# Side-chain replacements in a minibinder against a bacterial UPF0235 protein

A tyrosine on a β-strand is the most distinctive residue of the binding site on the bacterial UPF0235 protein UR30_C0007G0024. The site also offers two leucines, several basic side chains and a serine that leads into a loop. The binder is a helical protein of 94 residues. All structures and effects on binding described here are computed, not measured.

Target sequence: MLEKLKNHLASNSPTYLRVKVIPKSTKTEIVEILDDETIKIRLNAAPEKGKANIELIAYLSKTFKIPKNNITIISGHATPLKLIKII

Starting binder: SSLAERERERQRARDIEIALGFIVPELRSSDDVDELIALIEDDLFGLDGFHSLSEERRRRLYEIVERRIESAPASQRRRLRDAFRSGLERFARQ

The predicted pose of the binder on its target:
Amino acid sequence: MLEKLKNHLASNSPTYLRVKVIPKSTKTEIVEILDDETIKIRLNAAPEKGKANIELIAYLSKTFKIPKNNITIISGHATPLKLIKII
Amino acid sequence: SSLAERERERQRARDIEIALGFIVPELRSSDDVDELIALIEDDLFGLDGFHSLSEERRRRLYEIVERRIESAPASQRRRLRDAFRSGLERFARQ
């Protein structure tokens, strides 16, 4: 699951991810990848969009070893379902 | 303009198309009024490059929003119309 996503990101640029966030969790982690390829991620962050978005970008950067500047939320800044561009 | 500038413009246009392909289906399928308000106010009217779309294209997007509002439960329509009106008013001031 996670390894396939890591391999895809290493081989493809740009990649666009559908991410659904679940805030107010005790841990930041990928929970599952749904049938429509939406990646569910719980966030140890308050629901305020600025804080959740900062935590999400930091988590993706650390997990996939991608510079934060290469990760952009292009839609869904204020909603749980987000469109993420990774280059 | 330079080749690098032309490539950045092409990528921006591609990002806009991908973002609209994300936003429009969510407008049609979401039944959460708070999500719909955010899709209208933040994602559609806040889209980087929304003002660069043609007037005809923006008109067609507005028709999609209006149809979604008309299909919404009556209890939600006023809030959705207020969000749409607010977005239109802000855009008109630019």

Each round makes replacements in the template, the best binder so far, and is judged against it.

## Round 1: Q11Y + F22Y

Both replacements lie in helix 1, where Q11 hydrogen-bonds to target Y16 and F22 rests against target S75, L81, K82 and L83. Predicted affinity falls sharply, and no reliable binding mode emerges. A hydroxyl may be awkward beside the leucines, but either tyrosine could be responsible.

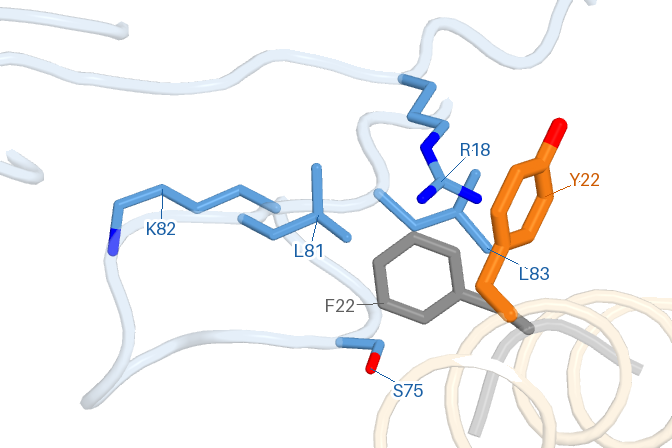
F22Y beside target R18, S75, L81, K82 and L83, with the old side chain gray, the new one orange and target residues blue. Throughout, dashed lines are the polar contacts of just the one model drawn; the description keeps to bonds found in a majority of the models.

## Round 2: I18W + A19F

In helix 1, I18 lies against target Y16 and A19 grazes target L83. The variant underperforms badly in silico and cannot be placed with confidence. Two large rings probably crowd this face of the helix.

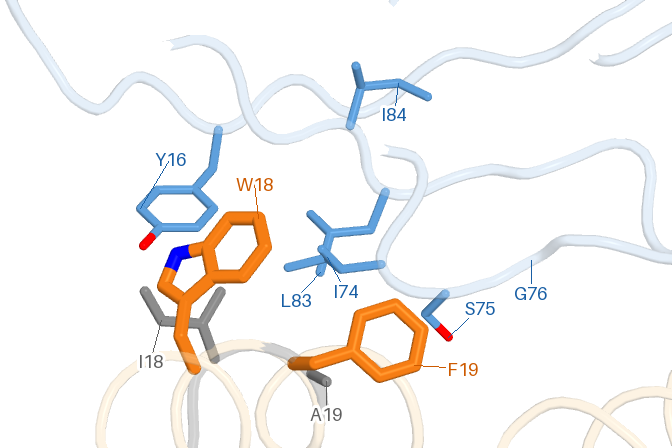
I18W + A19F overlaid on the template's pose, near target Y16, I74, S75 and L83.

## Round 3: F22W + E35R

F22 sits on the target's leucine pair, while E35 in helix 2 skims target T79 and P80. Predicted affinity drops steeply, leaving the pose uncertain. Tryptophan may be too large, or arginine unwelcome near a basic surface.

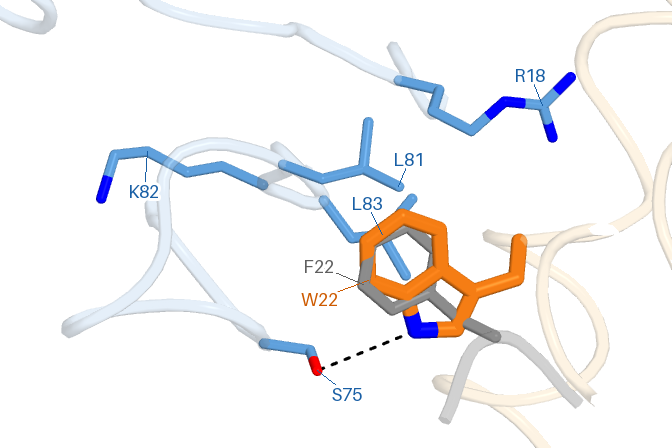
F22W with target R18, S75, L81, K82 and L83.

## Round 4: F22V + A38M

The same phenylalanine changes alongside A38 in helix 2, which brushes target A78 and T79. The pair greatly underperforms in silico, with no dependable complex. Valine probably cannot span the surface the ring covers, although methionine may also interfere.

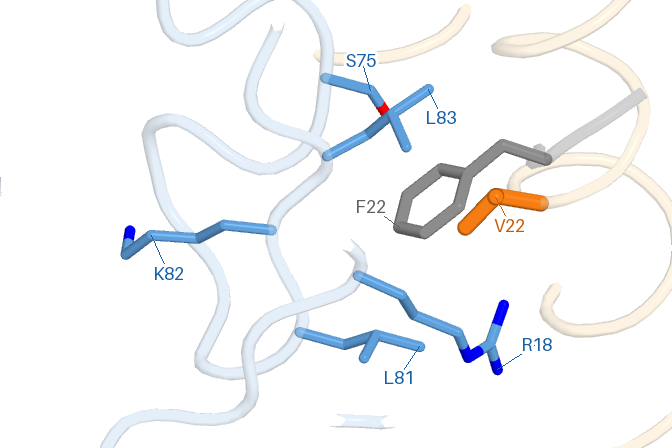
F22V among target R18, S75, L81, K82 and L83.

## Round 5: D15V + L47I

D15 in helix 1 hydrogen-bonds to target Y16 and forms a salt bridge with target K85; the binder's loop residue L47 just reaches target I74. Predicted affinity falls a long way, and the pose is unresolved. Valine can make neither polar interaction, which is the likelier cause.

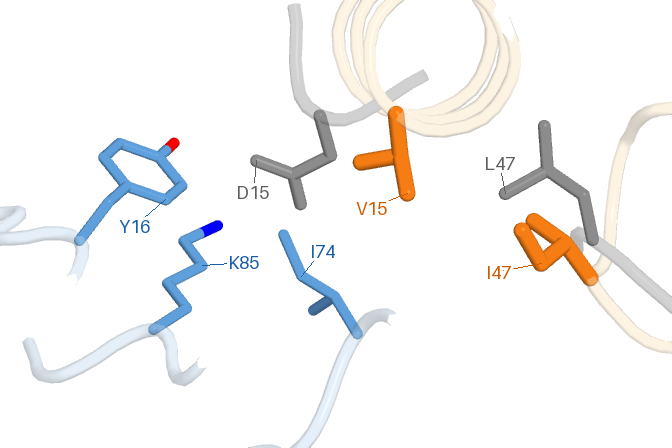
D15V + L47I overlaid on the template's pose, with target Y16, I74 and K85.

## Round 6: D42Y

D42 in helix 2 forms a salt bridge with target K49 and contacts target A78. Predicted affinity is essentially unchanged, and the template stays. Tyrosine keeps the A78 contact without the bridge, suggesting that this charge pair contributes little.

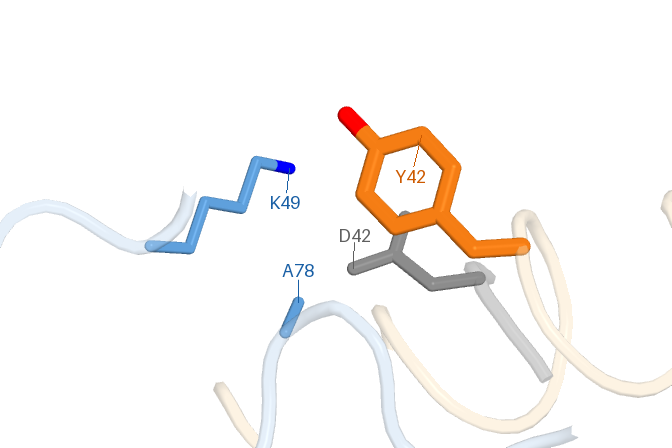
D42Y beside target K49 and A78.

## Round 7: F22D + E35V

F22 covers target L81 and L83, and E35 lies at the edge of target T79 and P80. A large fall in predicted affinity follows, with no trustworthy pose. Burying a carboxylate against leucines would be costly, though the effect of E35V is not separable.

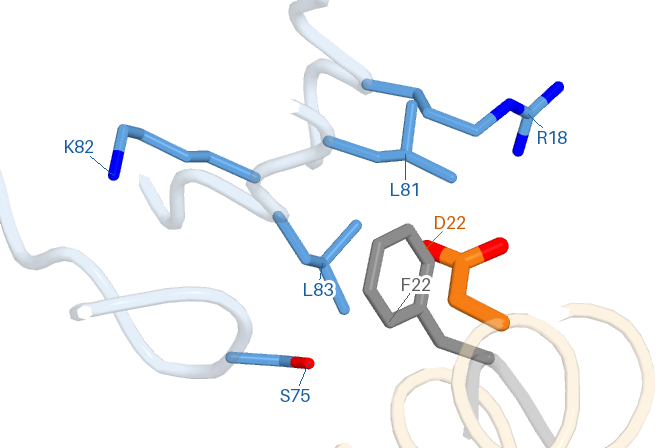
F22D with target R18, S75, L81, K82 and L83.

## Round 8: D42V + Y62F

D42, the partner of target K49, changes together with Y62 in helix 3, which has no persistent target contact. The variant outperforms the template in silico and takes its place.

V42 only brushes target H77, and F62 makes no lasting contact. Elsewhere, binder E35 settles against target T79 and binder D43 against target S75, while binder E26 loses its salt bridge to target R18. Helix 2 may seat better, but neither replacement can be credited alone.

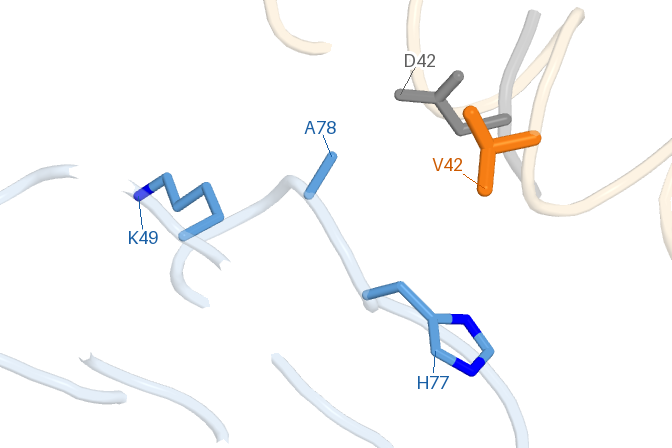
D42V near target K49, H77 and A78.

## Round 9: R14K + F22Y

R14 in helix 1 grazes target Y16, and F22 now touches target R18 as well as its earlier partners. Predicted affinity falls heavily. K14 has no stable contact, and Y22 retains target R18 and L83 but loses S75, L81 and K82. The hydroxyl plausibly displaces the ring, consistent with round 1.

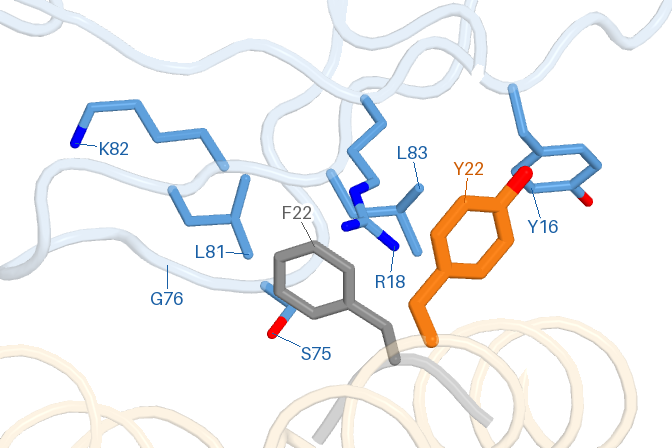
F22Y with target Y16, R18, S75, L81, K82 and L83.

## Round 10: R14K + D43G

R14 is marginal to target Y16, whereas D43 in helix 2 hydrogen-bonds to target S75 and the backbone of G76. In silico, the variant underperforms severely and finds no convincing pose. Glycine removes the bonding side chain and may also loosen the helix, although R14K could contribute.

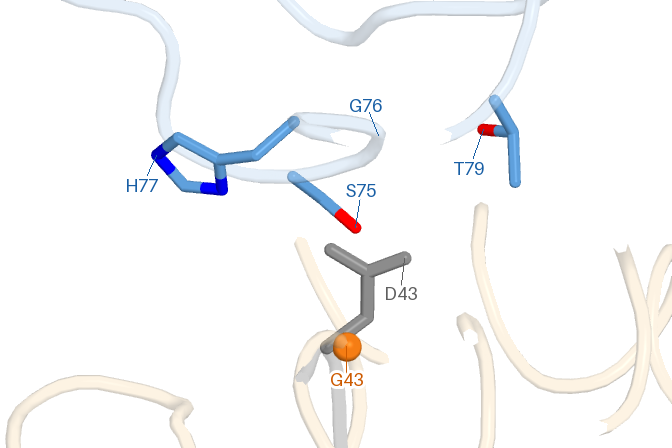
D43G overlaid on the template's pose, with target S75, G76, H77 and T79.

## Round 11: F22L + D43H

These replacements alter the ring on the target's leucines and the carboxylate at target S75 and G76. Predicted affinity plunges, and the binder's placement is uncertain. Leucine offers less flat surface, and histidine probably cannot reproduce the aspartate's hydrogen bonds; either could suffice.

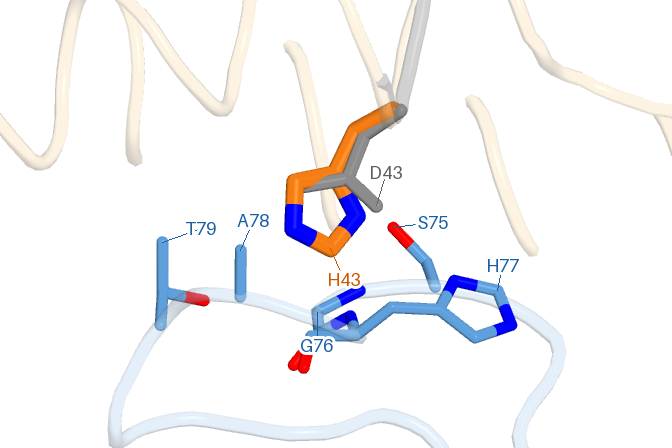
D43H overlaid on the template's pose, beside target S75 through T79.

## Round 12: Q11E + I18V

Q11 hydrogen-bonds to target Y16, and I18 contacts target Y16 and L83. Predicted affinity rises, and both replacements are carried forward.

E11 trades the hydrogen bond for packing and a salt bridge with target K85, while the smaller V18 keeps both partners. Binder R14 now rests on target Y16, and binder E26 regains its bridge to target R18. A second carboxylate at the lysine may help, as may a closer fit around valine.

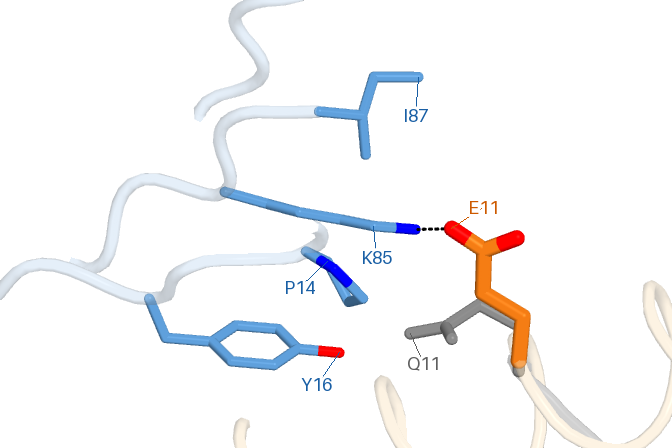
Q11E among target P14, Y16, K85 and I87.

## Round 13: E11M + E35L

E11 pairs with target K85, and E35 lies against target T79 and P80. This variant underperforms in silico. M11 touches target P14 and K85 without a salt bridge, L35 keeps only T79, and binder D43 loses its hydrogen bond to target S75. Nonpolar contact apparently fails to repay the lost polar interactions.

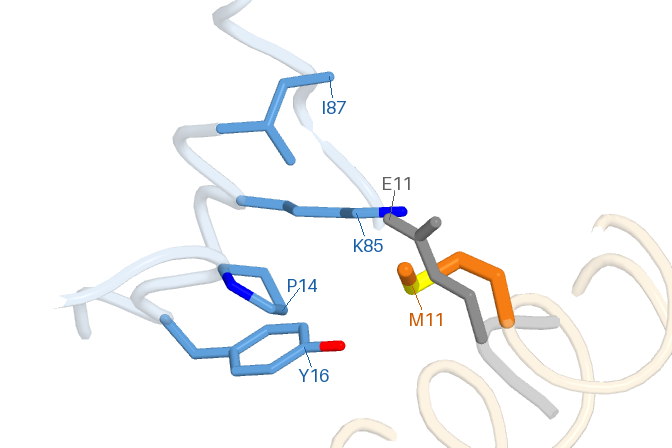
E11M with target P14, Y16, K85 and I87.

## Round 14: E26Q

E26 in helix 1 forms a salt bridge with target R18 and leans on target L81. The replacement raises predicted affinity and enters the template.

Q26 keeps the L81 contact but not the bridge, and binder E35 loses its packing against target P80. These contacts do not explain the gain. One possibility is that a neutral amide is cheaper to shield from water beside a leucine.

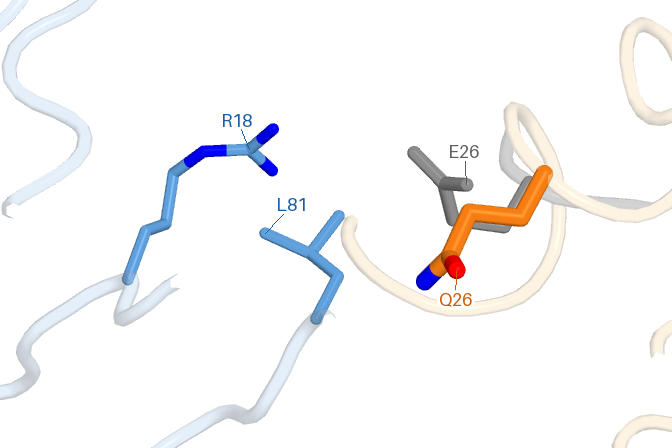
E26Q beside target R18 and L81.

## Round 15: R14E

R14 rests on target Y16. Reversing its charge leaves predicted affinity about level, so the template keeps arginine. E14 touches the same ring, suggesting that this contact depends on the side chain's methylene groups more than its charge.

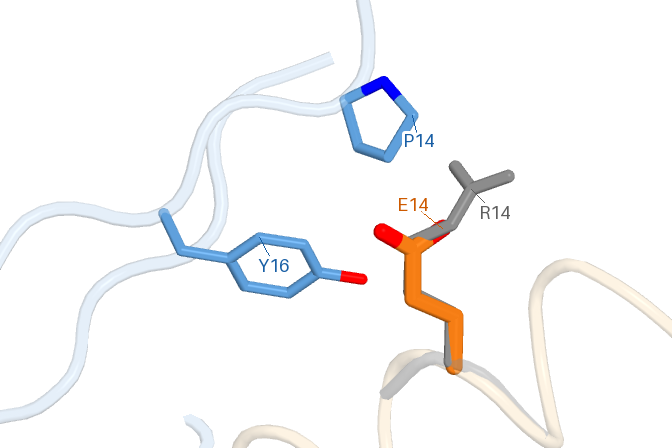
R14E near target P14 and Y16.

## Round 16: A19L + I23H

In helix 1, A19 lightly touches target L83 and I23 sits against target S75. The variant underperforms by a wide margin in silico. L19 contacts target I74 and L83, H23 hydrogen-bonds to target S75, and binder R14 reaches target P14. However, binder D43 loses both hydrogen bonds, perhaps because added bulk pushes it away or histidine competes for the serine.

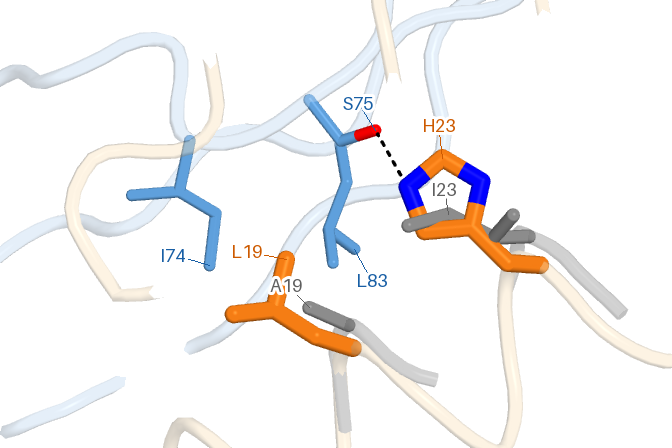
A19L + I23H with target I74, S75 and L83.

## Round 17: A19V + F22I

A19 borders target L83, and F22 spans target R18, S75 and L81 through L83. Predicted affinity falls far below the template's. V19 meets target I74, S75 and L83, but I22 holds only R18 and L83, and binder D43 loses its bond to S75. Extra packing at position 19 seems unable to replace the ring and may itself obstruct the fit.

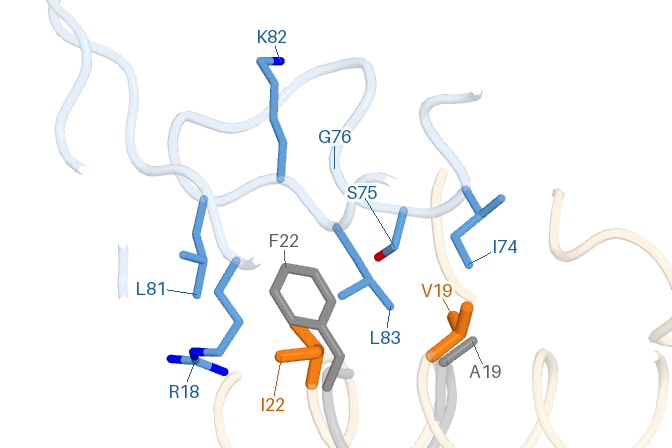
A19V + F22I among target R18, I74, S75, L81 and L83.

## Round 18: E11M + D15A

Both acids form salt bridges with target K85, and D15 also hydrogen-bonds to target Y16. The fall in predicted affinity is large. M11 merely skims target P14, A15 keeps only packing against Y16, and binder R14 slips off that ring. The loss exceeds that of round 13, which shares E11M, pointing tentatively to the importance of D15.

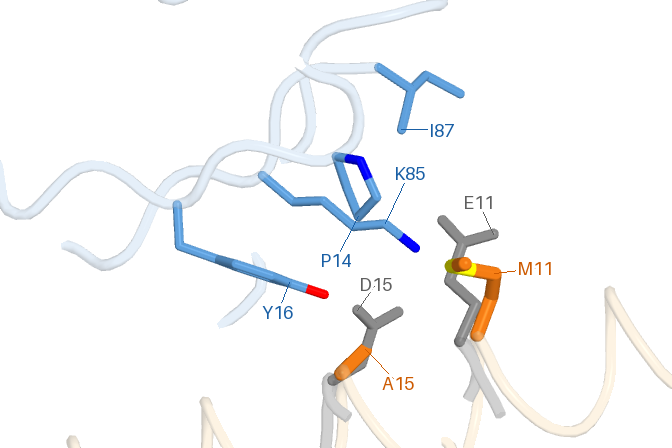
E11M + D15A with target P14, Y16, K85 and I87.

## Round 19: D15K + A19D

D15 links target Y16 and K85, while A19 lies close to target L83. The variant strongly underperforms in silico and yields no credible pose. Lysine probably repels K85, and aspartate would put a charge beside a nonpolar surface.

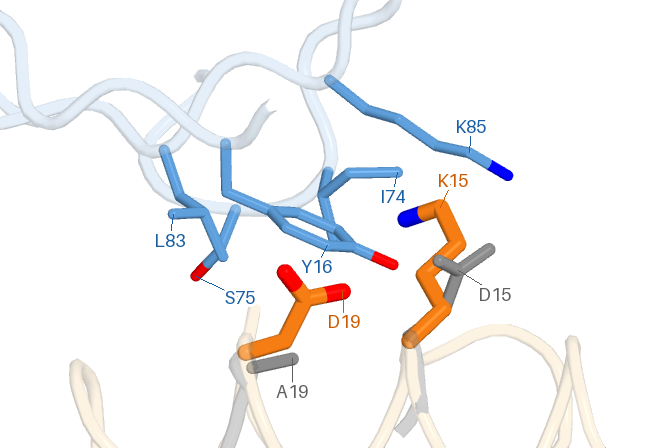
D15K + A19D overlaid on the template's pose, with target Y16, I74, S75, L83 and K85.

## The design with Q11E + I18V + E26Q + D42V + Y62F

The best design is the template from round 14. It far outperforms the starting binder in silico, and its interface is predicted with confidence.

Final binder: SSLAERERERERARDIEVALGFIVPQLRSSDDVDELIALIEVDLFGLDGFHSLSEERRRRLFEIVERRIESAPASQRRRLRDAFRSGLERFARQ

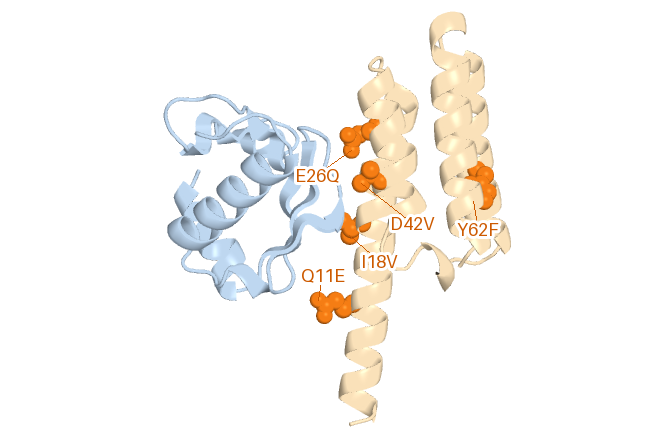
The whole final complex, with the target pale blue, the binder pale orange and the side chains of Q11E + I18V + E26Q + D42V + Y62F as orange spheres.

## What the target wants from a binder

The predictions favor an interface carried by helix 1, with phenylalanine at position 22 covering target R18, S75 and L81 through L83. Every alternative tried there lowers predicted affinity greatly, although each comes with a second replacement. Around the ring, the favored side chains are modest and nonpolar: V18 against target Y16 and L83, a small A19, and I23 against target S75.

Acids are favored on either side of this patch. Binder D15 engages target Y16 and K85, E11 adds a second bridge to that lysine, and D43 in helix 2 hydrogen-bonds to target S75 and the G76 backbone. Other charges appear dispensable: position 26 does better with glutamine, position 42 needs no salt bridge, and position 14 accepts arginine or glutamate.

The predictions argue against stripping the acids from positions 11, 15 and 43, replacing the phenylalanine, or introducing bulk or charge at positions 18, 19 and 23, even where a larger side chain gains contacts of its own.